Interviewer: What is the target, and where does the binder sit?

Designer: It is the glucose-specific IIA component of the phosphotransferase system from Bacillota. The binder, a nanobody, is modelled on a largely nonpolar patch of strands and loops with charged residues alongside. Every structure and outcome here is a computed prediction, not a laboratory measurement.

Interviewer: The target sequence is: MFGLFKKKEVIKEVMVNAICEGLVVPIEQVPDRVFANKTLGDGVGFILDQDTIFAPCDGEIIMLAGTYHALGLRLKNGAEILIHIGLDTVYLNGQGLKPKVKKGDFVKQGQQLLEIDRRLMKEKKIDLTTPLLLTTNEEYRLTMIKNNGTVNIIHEPILKIERI

The starting nanobody is: EVQLVESGGGLVQPGGSLTLSCAASGFTFEFAAMAWYRQAPGKKRELVAGIDMFLVTMYMDSVKGRFTISRDNAKNSVYLQMNSLRAEDTAVYYCARMRSAFTFEAEAVKSWGQGTLVTVSS

Computed backbone of the complex, before any changes:
């Protein structure tokens, strides 16, 4: 209960920055129906120009899939986001994905979360489009800052998430 | 309406096994994080095990290696296999639907089942 009480006292908006240099696209343009239809939540897709996924904000790693293709981050205001590394990447069974964090870690914006073997991904023809979504959409609201265009630095704000 | 219906409880001897089931309806089951909690008489309700949509699981320390949580999305069901049962496992067991997608804290429980009694006794 200790952490939950402190979280209730800090009910503020959180800025979510880019996870990698490259492109940001509207979630509707992610070539996967579950993500594009916002079945798991609203958000954006990232087209990755780097080998590393960086933390888009401060928070706690609350989930890391056993195959390393997805991770969950709890933000300072209690919101939860999902970062899904590429599409259909569960079937890699962890191959080519090297986490730099584990469940329970606290991370700061810009900290390395995961390394991608892009040569392997190219060889296996993996679509590395990476959705980032708000999964706690009943209690939190997402405002788009930039949902389309080039991301030149990972400190660039992409989304704002605030308690409803 | 959301319904969580537990079954499979009963009386079992120490060292025995039981399988609990929870049939769920009224929400998109496959995307929900689900948990089993238990409450012994006079004690606080405590998390036993959880499973999320990516099949990532969590167990309380005292049941690791003895209990296994699983889910069957085609049947909208979550299960708890309990092996090597001990007297301290005696409790009412509750199925829980989580508000959180990935965590199983009691404050994040959105819906509770009615419970099923497990008694471990000679």
């Amino acid at each position: 209960m200790f952490g939950l009480f402190k979280k209730k006292e800090v009910i503020k908006e959180v800025m979510v920055n880019a996870i990698c240099e490259g492109l940001v696209v509207p979630i509707e343009q992610v070539p996967d129906r579950v993500f594009a239809n916002k079945t798991l939540g609203d958000g954006v897709g990232f087209i990755l120009d780097q080998d590393t996924i960086f933390a888009p904000c401060d928070g706690e790693i609350i989930m890391l899939a056993g195959t390393y293709h997805a991770l969950g981050l709890r933000l300072k205001n209690g919101a939860e986001i999902l970062i899904h590394i590429g599409l259909d990447t569960v079937y890699l069974n962890g191959q080519g994905l090297k986490p730099k964090v584990k469940k329970g870690d606290f991370v700061k914006q810009g900290q390395q979360l995961l390394e991608i073997d892009r040569r392997l991904m190219k060889e296996k023809k993996i679509d590395l489009t990476t959705p980032l979504l708000l999964t706690t959409n009943e209690e939190y609201r997402l405002t788009m800052i930039k949902n389309n265009g080039t991301v030149n630095i990972i400190h660039e704000p992409i989304l704002k998430i605030e308690r409803i | 309406e959301v319904q969580l219906v537990e079954s499979g409880g009963g009386l079992v001897q120490p060292g025995g096994s039981l399988t609990l089931s929870c049939a769920a309806s009224g929400f998109t089951f496959e995307f929900a994080a689900m948990a089993w909690y238990r409450q012994a008489p006079g004690k606080k309700r405590e998390l036993v095990a959880g499973i999320d949509m990516f099949l990532v699981t969590m167990y309380m320390d005292s049941v690791k290696g003895r209990f296994t949580i699983s889910r069957d999305n085609a049947k909208n069901s979550v299960y708890l296999q309990m092996n090597s049962l001990r007297a301290e496992d005696t409790a009412v067991y509750y199925c829980a639907r989580m508000r959180s997608a990935f965590t199983f804290e009691a404050e994040a429980v959105k819906s509770w089942g009615q419970g099923t009694l497990v008694t471990v006794s000679s």

Numbering runs sequentially along each chain, without an antibody scheme. Take Ser100 to Gly in the binder's CDR3 loop, where the serine hydrogen-bonds to target Glu80. Which is predicted to bind more tightly, the mutant or the start?

Designer: The start, which remains the running best. The mutant cannot be placed reliably on the target. Glycine removes the hydroxyl and loosens the backbone, and either could matter.

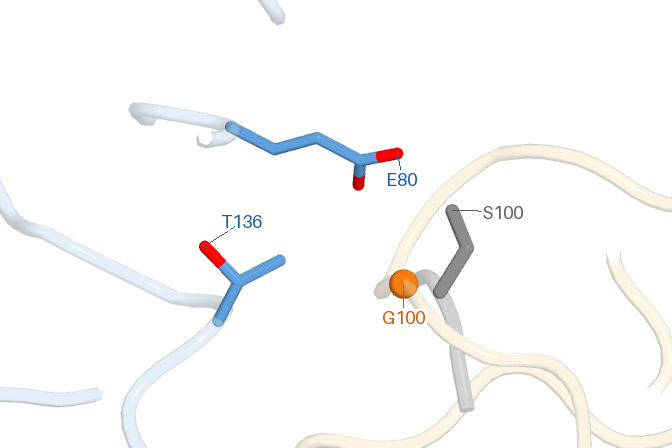
Ser100 to Gly near target Glu80 and Thr136, with the old side chain gray, the new residue orange and the target's residues blue. These views use one predicted model apiece and draw its polar contacts as dashes; the description keeps to bonds found in a majority of the models.

Interviewer: Met53 in CDR2 rests against target Leu40. How does predicted affinity change with Met53 to Tyr?

Designer: It falls, and the binding geometry becomes uncertain. A rigid ring may fit against that leucine less easily than flexible methionine.

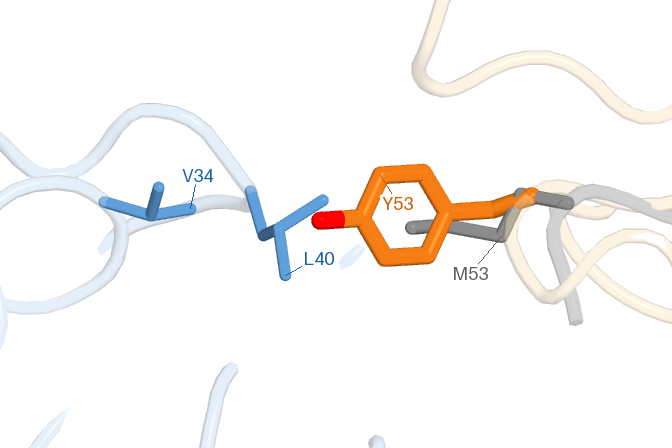
Met53 to Tyr beside target Val34 and Leu40.

Interviewer: Phe31 in CDR1 lies against target Thr39 and Leu40, while Glu107 in CDR3 has no steady partner. If I introduce Phe31 to Tyr and Glu107 to Asp, does predicted binding go down?

Designer: Yes, it drops, with no dependable placement. One substitution adds a hydroxyl and the other shortens an acidic side chain, but this mutant cannot separate their effects.

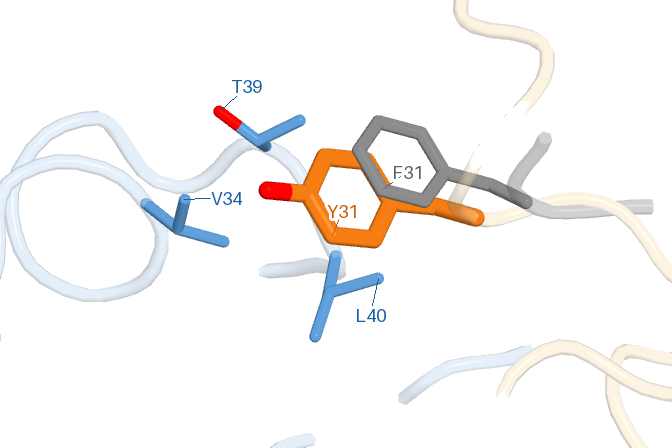
Phe31 to Tyr with target Val34, Thr39 and Leu40.

Interviewer: Phe54 in CDR2 nestles against target Met63, Ala70 and Leu82. Between Phe54 to Arg and the running best, which is expected to bind more tightly?

Designer: The running best, by a wide margin. The mutant has no clear binding mode, plausibly because it brings a charge into a nonpolar patch.

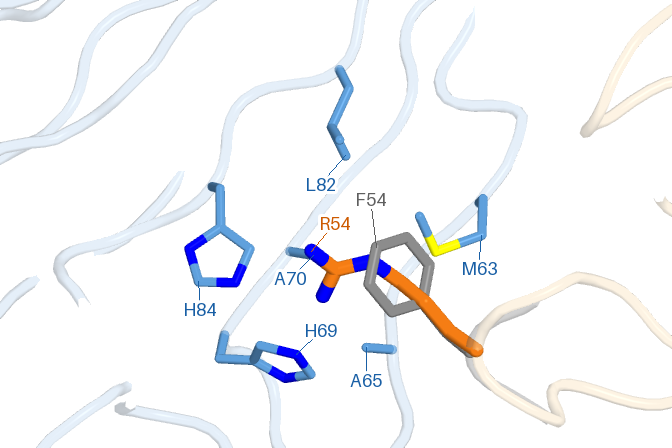
Phe54 to Arg, laid onto the earlier design's pose, near target Met63, Ala70 and Leu82.

Interviewer: What happens to predicted affinity with Phe31 to Tyr alone, at that contact with target Thr39 and Leu40?

Designer: It falls, and the placement is again unreliable, so this substitution is harmful without any change at binder position 107. The added hydroxyl may lack room or a hydrogen-bond partner.

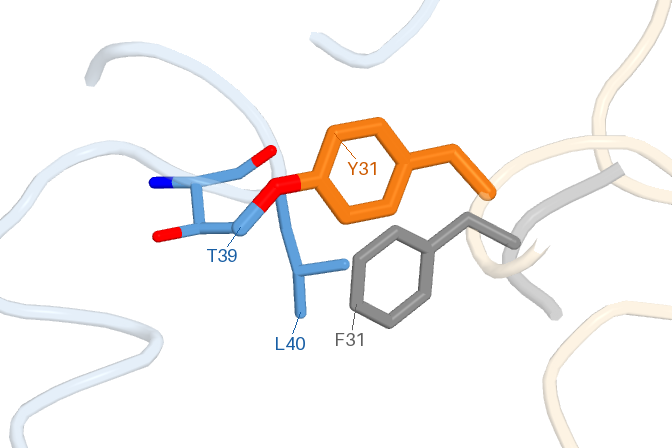
Phe31 to Tyr beside target Thr39 and Leu40.

Interviewer: Val56 in CDR2 grazes target Met63, Leu64 and Ala65. Phe102 in CDR3 covers target Ile62, Met63, Gly72 and Leu82. Does Val56 to Ala with Phe102 to Leu lower predicted binding?

Designer: Yes, sharply, and no convincing complex emerges. Both side chains shrink, so lost nonpolar contact is a likely cause, though neither can be blamed alone.

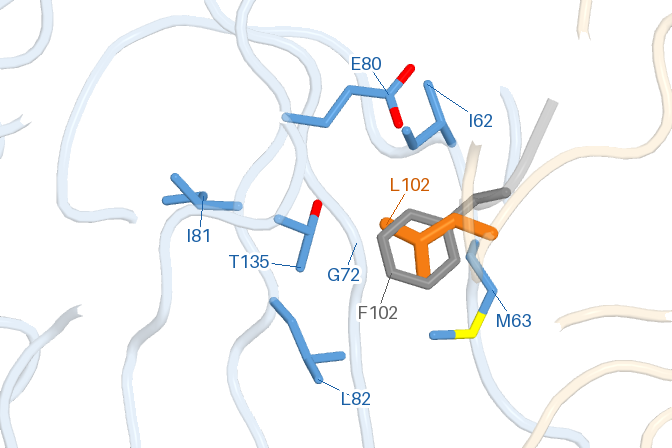
Phe102 to Leu among target Ile62, Met63, Gly72 and Leu82.

Interviewer: Ala101 in CDR3 makes a backbone hydrogen bond to target Glu80. Which has the tighter modelled binding, Ala101 to Glu or the running best?

Designer: The running best, by far. The mutant's contacts are uncertain, but a negative charge so near target Glu80 would probably be repelled.

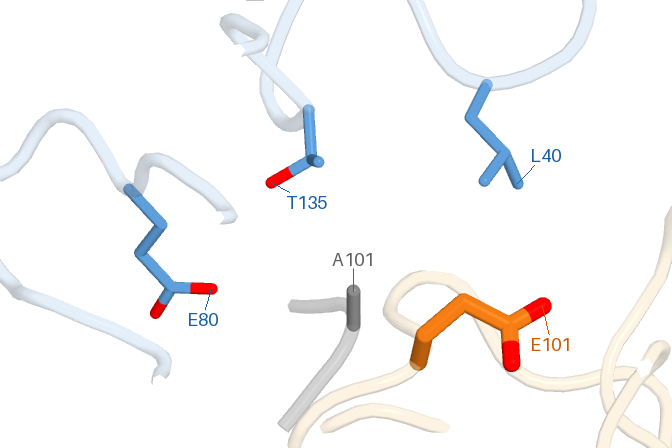
Ala101 to Glu near target Leu40, Glu80 and Thr135.

Interviewer: In CDR3, Glu105 forms a salt bridge with target Arg74, and Phe102 covers the patch around target Ile62. Describe the predicted effect of Phe102 to Val with Glu105 to Arg.

Designer: Predicted affinity falls steeply, leaving no trustworthy arrangement. Valine has much less reach than phenylalanine, and arginine would face another positive charge. Either or both could be responsible.

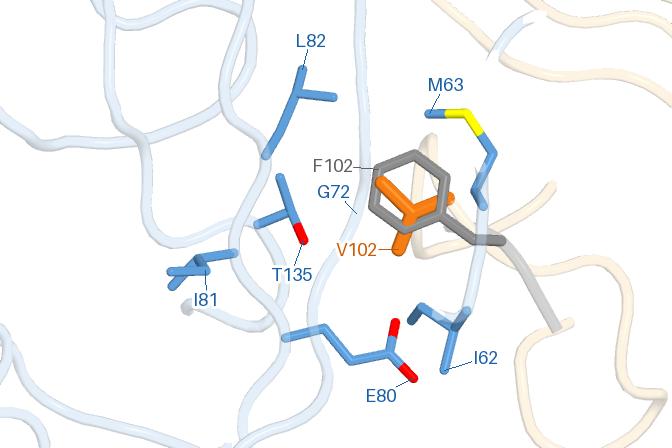
Phe102 to Val among target Ile62, Met63, Gly72 and Leu82.

Interviewer: Suppose Phe102 to Val, at that same patch, comes with Ser100 to Ala, at the hydrogen bond to target Glu80. Does computed binding go down?

Designer: Yes, a great deal, and the nanobody's position is unresolved. Giving up a hydroxyl and an aromatic ring probably costs both polar and nonpolar contact, in unknown shares.

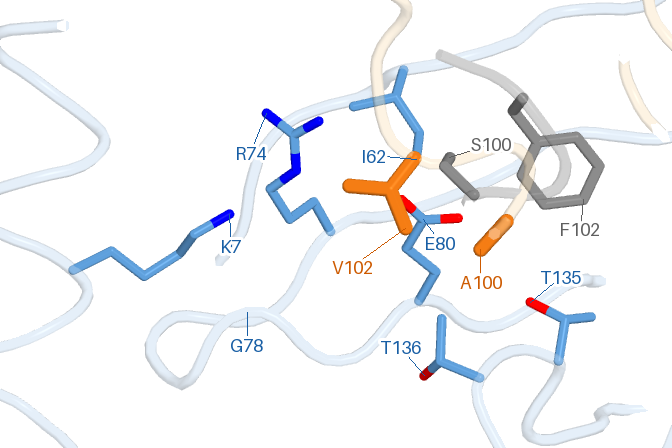
Phe102 to Val and Ser100 to Ala, laid onto the earlier design's pose, near target Ile62, Arg74 and Glu80.

Interviewer: Return to Ala101 and its backbone bond to target Glu80. Which is predicted to bind more tightly, Ala101 to Leu or the running best?

Designer: The mutant, by a large margin, and it becomes the running best. Leu101 packs against target Thr135 in place of that backbone bond. Binder Phe54 gains contact with target His69, while binder Thr103 loses its hydrogen bond to target Arg74. The added packing seems to outweigh the lost bonds. Given glutamate's result, the position appears to favor bulk that is nonpolar.

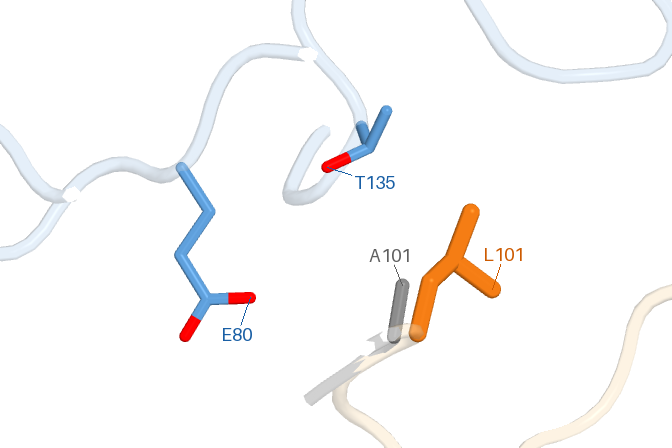
Ala101 to Leu beside target Glu80 and Thr135.

Interviewer: With Leu101 carried forward, Phe102 still touches target Ile62, Met63, Gly72 and Leu82. How does Phe102 to Leu alone change predicted affinity?

Designer: It falls. Leucine keeps target Ile62 and Met63 but loses Gly72 and Leu82, which suggests that the broad ring is needed to span the patch.

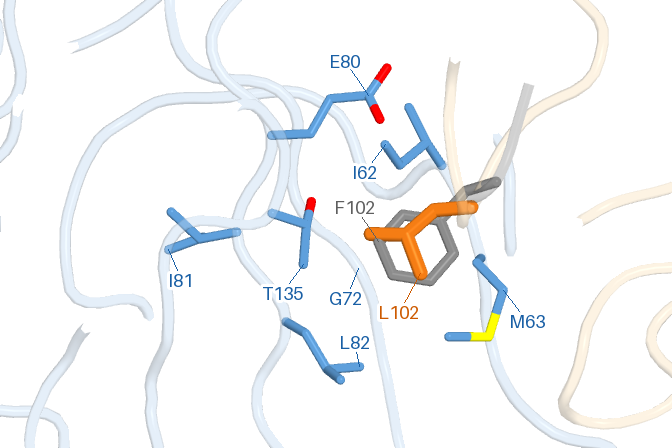
Phe102 to Leu with target Ile62, Met63, Gly72 and Leu82.

Interviewer: Binder Phe31 now sits against target Val34, Thr39 and Leu40. If I introduce Phe31 to Trp, does predicted binding drop?

Designer: Yes, heavily. Tryptophan touches the same residues, while binder Val56 loses its packing against target Met63. The bigger ring may nudge the nanobody out of position. Together with tyrosine's result, that suggests little spare room here.

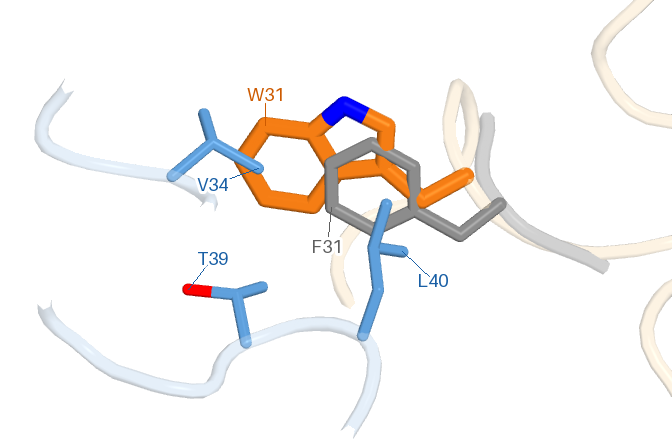
Phe31 to Trp against target Val34, Thr39 and Leu40.

Interviewer: Neither Met58 in CDR2 nor Ala108 in CDR3 has a lasting target contact. Compare Met58 to Glu plus Ala108 to Thr with the running best: which is expected to bind more tightly?

Designer: The mutant, so both substitutions are carried forward. Glu58 forms a salt bridge with target Lys103, while Thr108 finds no steady partner. The new charge pair is a plausible explanation, but neither substitution is assessed alone.

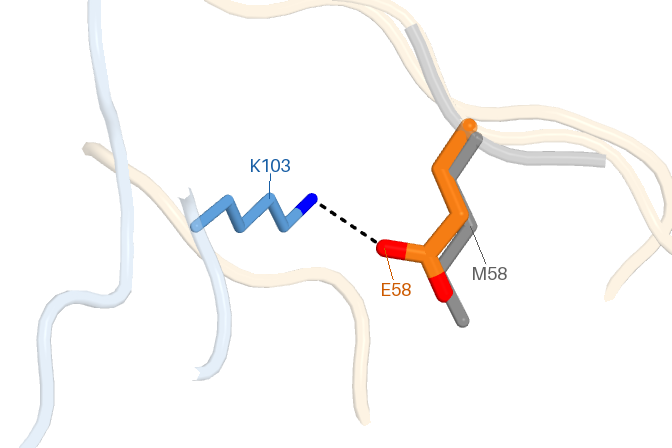
Met58 to Glu with target Lys103.

Interviewer: Asp52 in CDR2 only brushes target Met63. What does Asp52 to Ser do to predicted affinity?

Designer: It holds about steady, and the running best stays. Serine has no consistent target contact. Binder Phe102 gains target Ile81 and loses Thr135, while binder Phe54 loses target His69 and His84, apparently with little net effect.

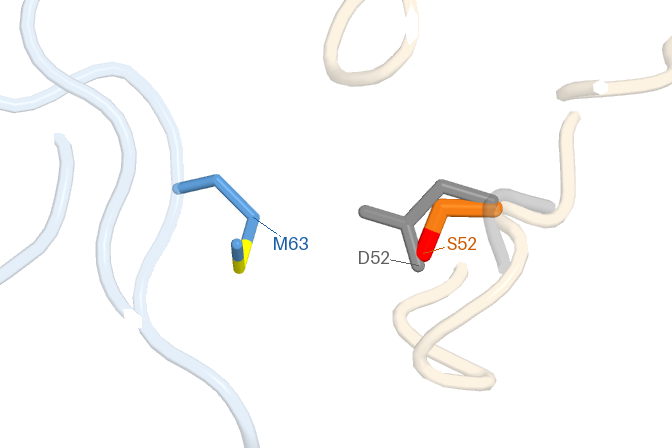
Asp52 to Ser near target Met63.

Interviewer: In the running best, Phe54 contacts target Met63, Ala65, His69, Ala70, Leu82 and His84, and Ser100 still bonds to target Glu80. Does Phe54 to His with Ser100 to His reduce modelled binding?

Designer: Yes, it drops. His54 keeps only target Met63, Ala65 and Ala70. His100 hydrogen-bonds to target Glu80 and Glu139 and packs against both and Thr136, while binder Thr103 gains a hydrogen bond to target Glu80. Those additions may fail to repay the lost nonpolar packing, although the substitutions cannot be judged separately.

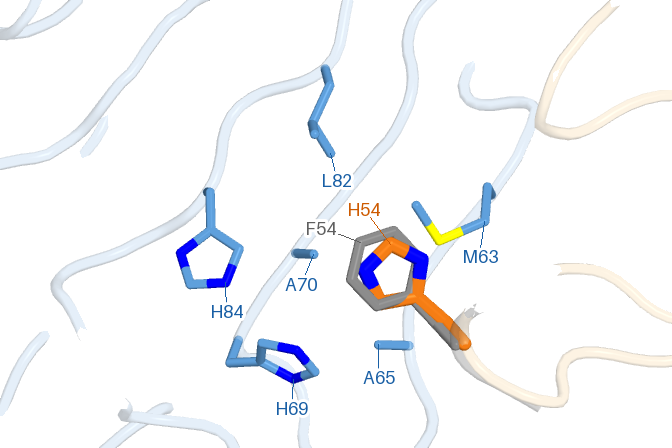
Phe54 to His among target Met63, Ala65, His69, Ala70, Leu82 and His84.

Interviewer: Consider Asp52 to Asn, at that light contact with target Met63. Which is predicted to bind more tightly, this mutant or the running best?

Designer: The mutant, which becomes the running best. Asn52 still only grazes target Met63, and the contacts gained and lost elsewhere match those with serine, so they do not explain the improvement. Removing the charge is not a full explanation either, since serine does that too.

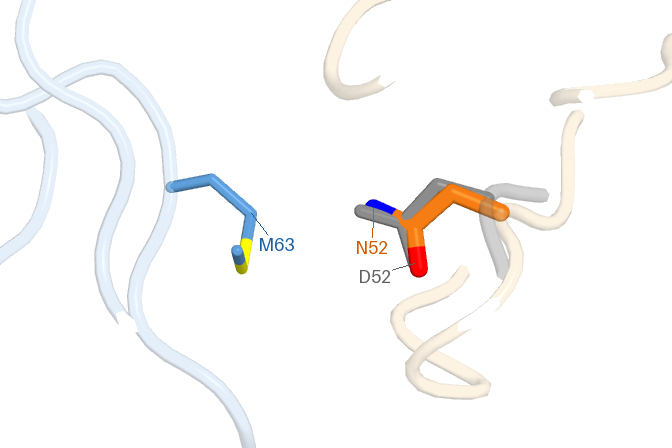
Asp52 to Asn near target Met63.

Interviewer: With Asn52 in place, Phe54 rests on target Met63, Ala70 and Leu82. Describe the change in predicted affinity from Phe54 to Met.

Designer: It falls a long way. Methionine keeps target Met63 and Ala70 but loses Leu82, while binder Arg99 gains packing against target Glu139. Being nonpolar seems insufficient here. A broad, nonpolar ring appears to matter, which also fits the arginine and histidine mutants.

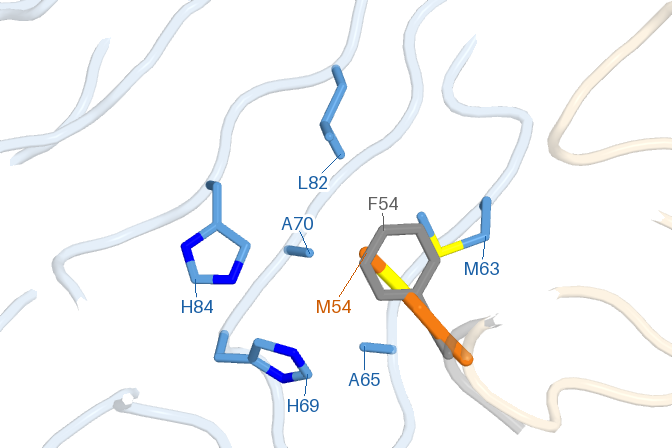
Phe54 to Met near target Met63, Ala70 and Leu82.

Interviewer: Which design is best overall?

Designer: The one combining Asp52 to Asn, Met58 to Glu, Ala101 to Leu and Ala108 to Thr. It is predicted to bind far better than the start, with a confidently modelled interface.

Its sequence is: EVQLVESGGGLVQPGGSLTLSCAASGFTFEFAAMAWYRQAPGKKRELVAGINMFLVTEYMDSVKGRFTISRDNAKNSVYLQMNSLRAEDTAVYYCARMRSLFTFEAETVKSWGQGTLVTVSS

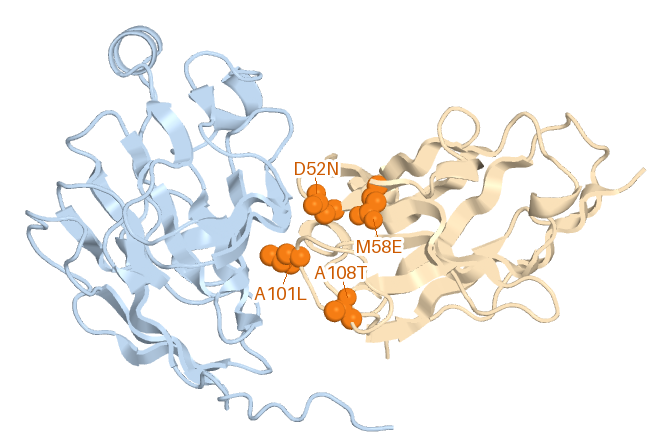
The whole final complex, with the target pale blue, the binder pale orange and side chains that differ from the start as orange spheres.

Interviewer: What does this target want from a binder?

Designer: The predictions favor a nonpolar core built on phenylalanines: Phe31 against target Val34, Thr39 and Leu40, Phe54 against target Met63, Ala70 and Leu82, and Phe102 across the strands bearing target Ile62, Gly72 and Leu82. Beside them, they favor flexible Met53 on target Leu40 and especially nonpolar Leu101 on target Thr135.

Around that core, the favored design pairs binder Glu58 with target Lys103, binder Glu105 with target Arg74, binder Arg99 with target Glu139 and binder Lys110 with target Glu138, though no mutant isolates any of these salt bridges. Ser100 offers a hydrogen bond to target Glu80, and asparagine is preferred at binder position 52 for unclear reasons.

On the binder, the predictions argue against enlarging Phe31, replacing the ring of Phe54, shrinking Phe102, and putting tyrosine at 53, glycine at 100 or a negative charge at 101.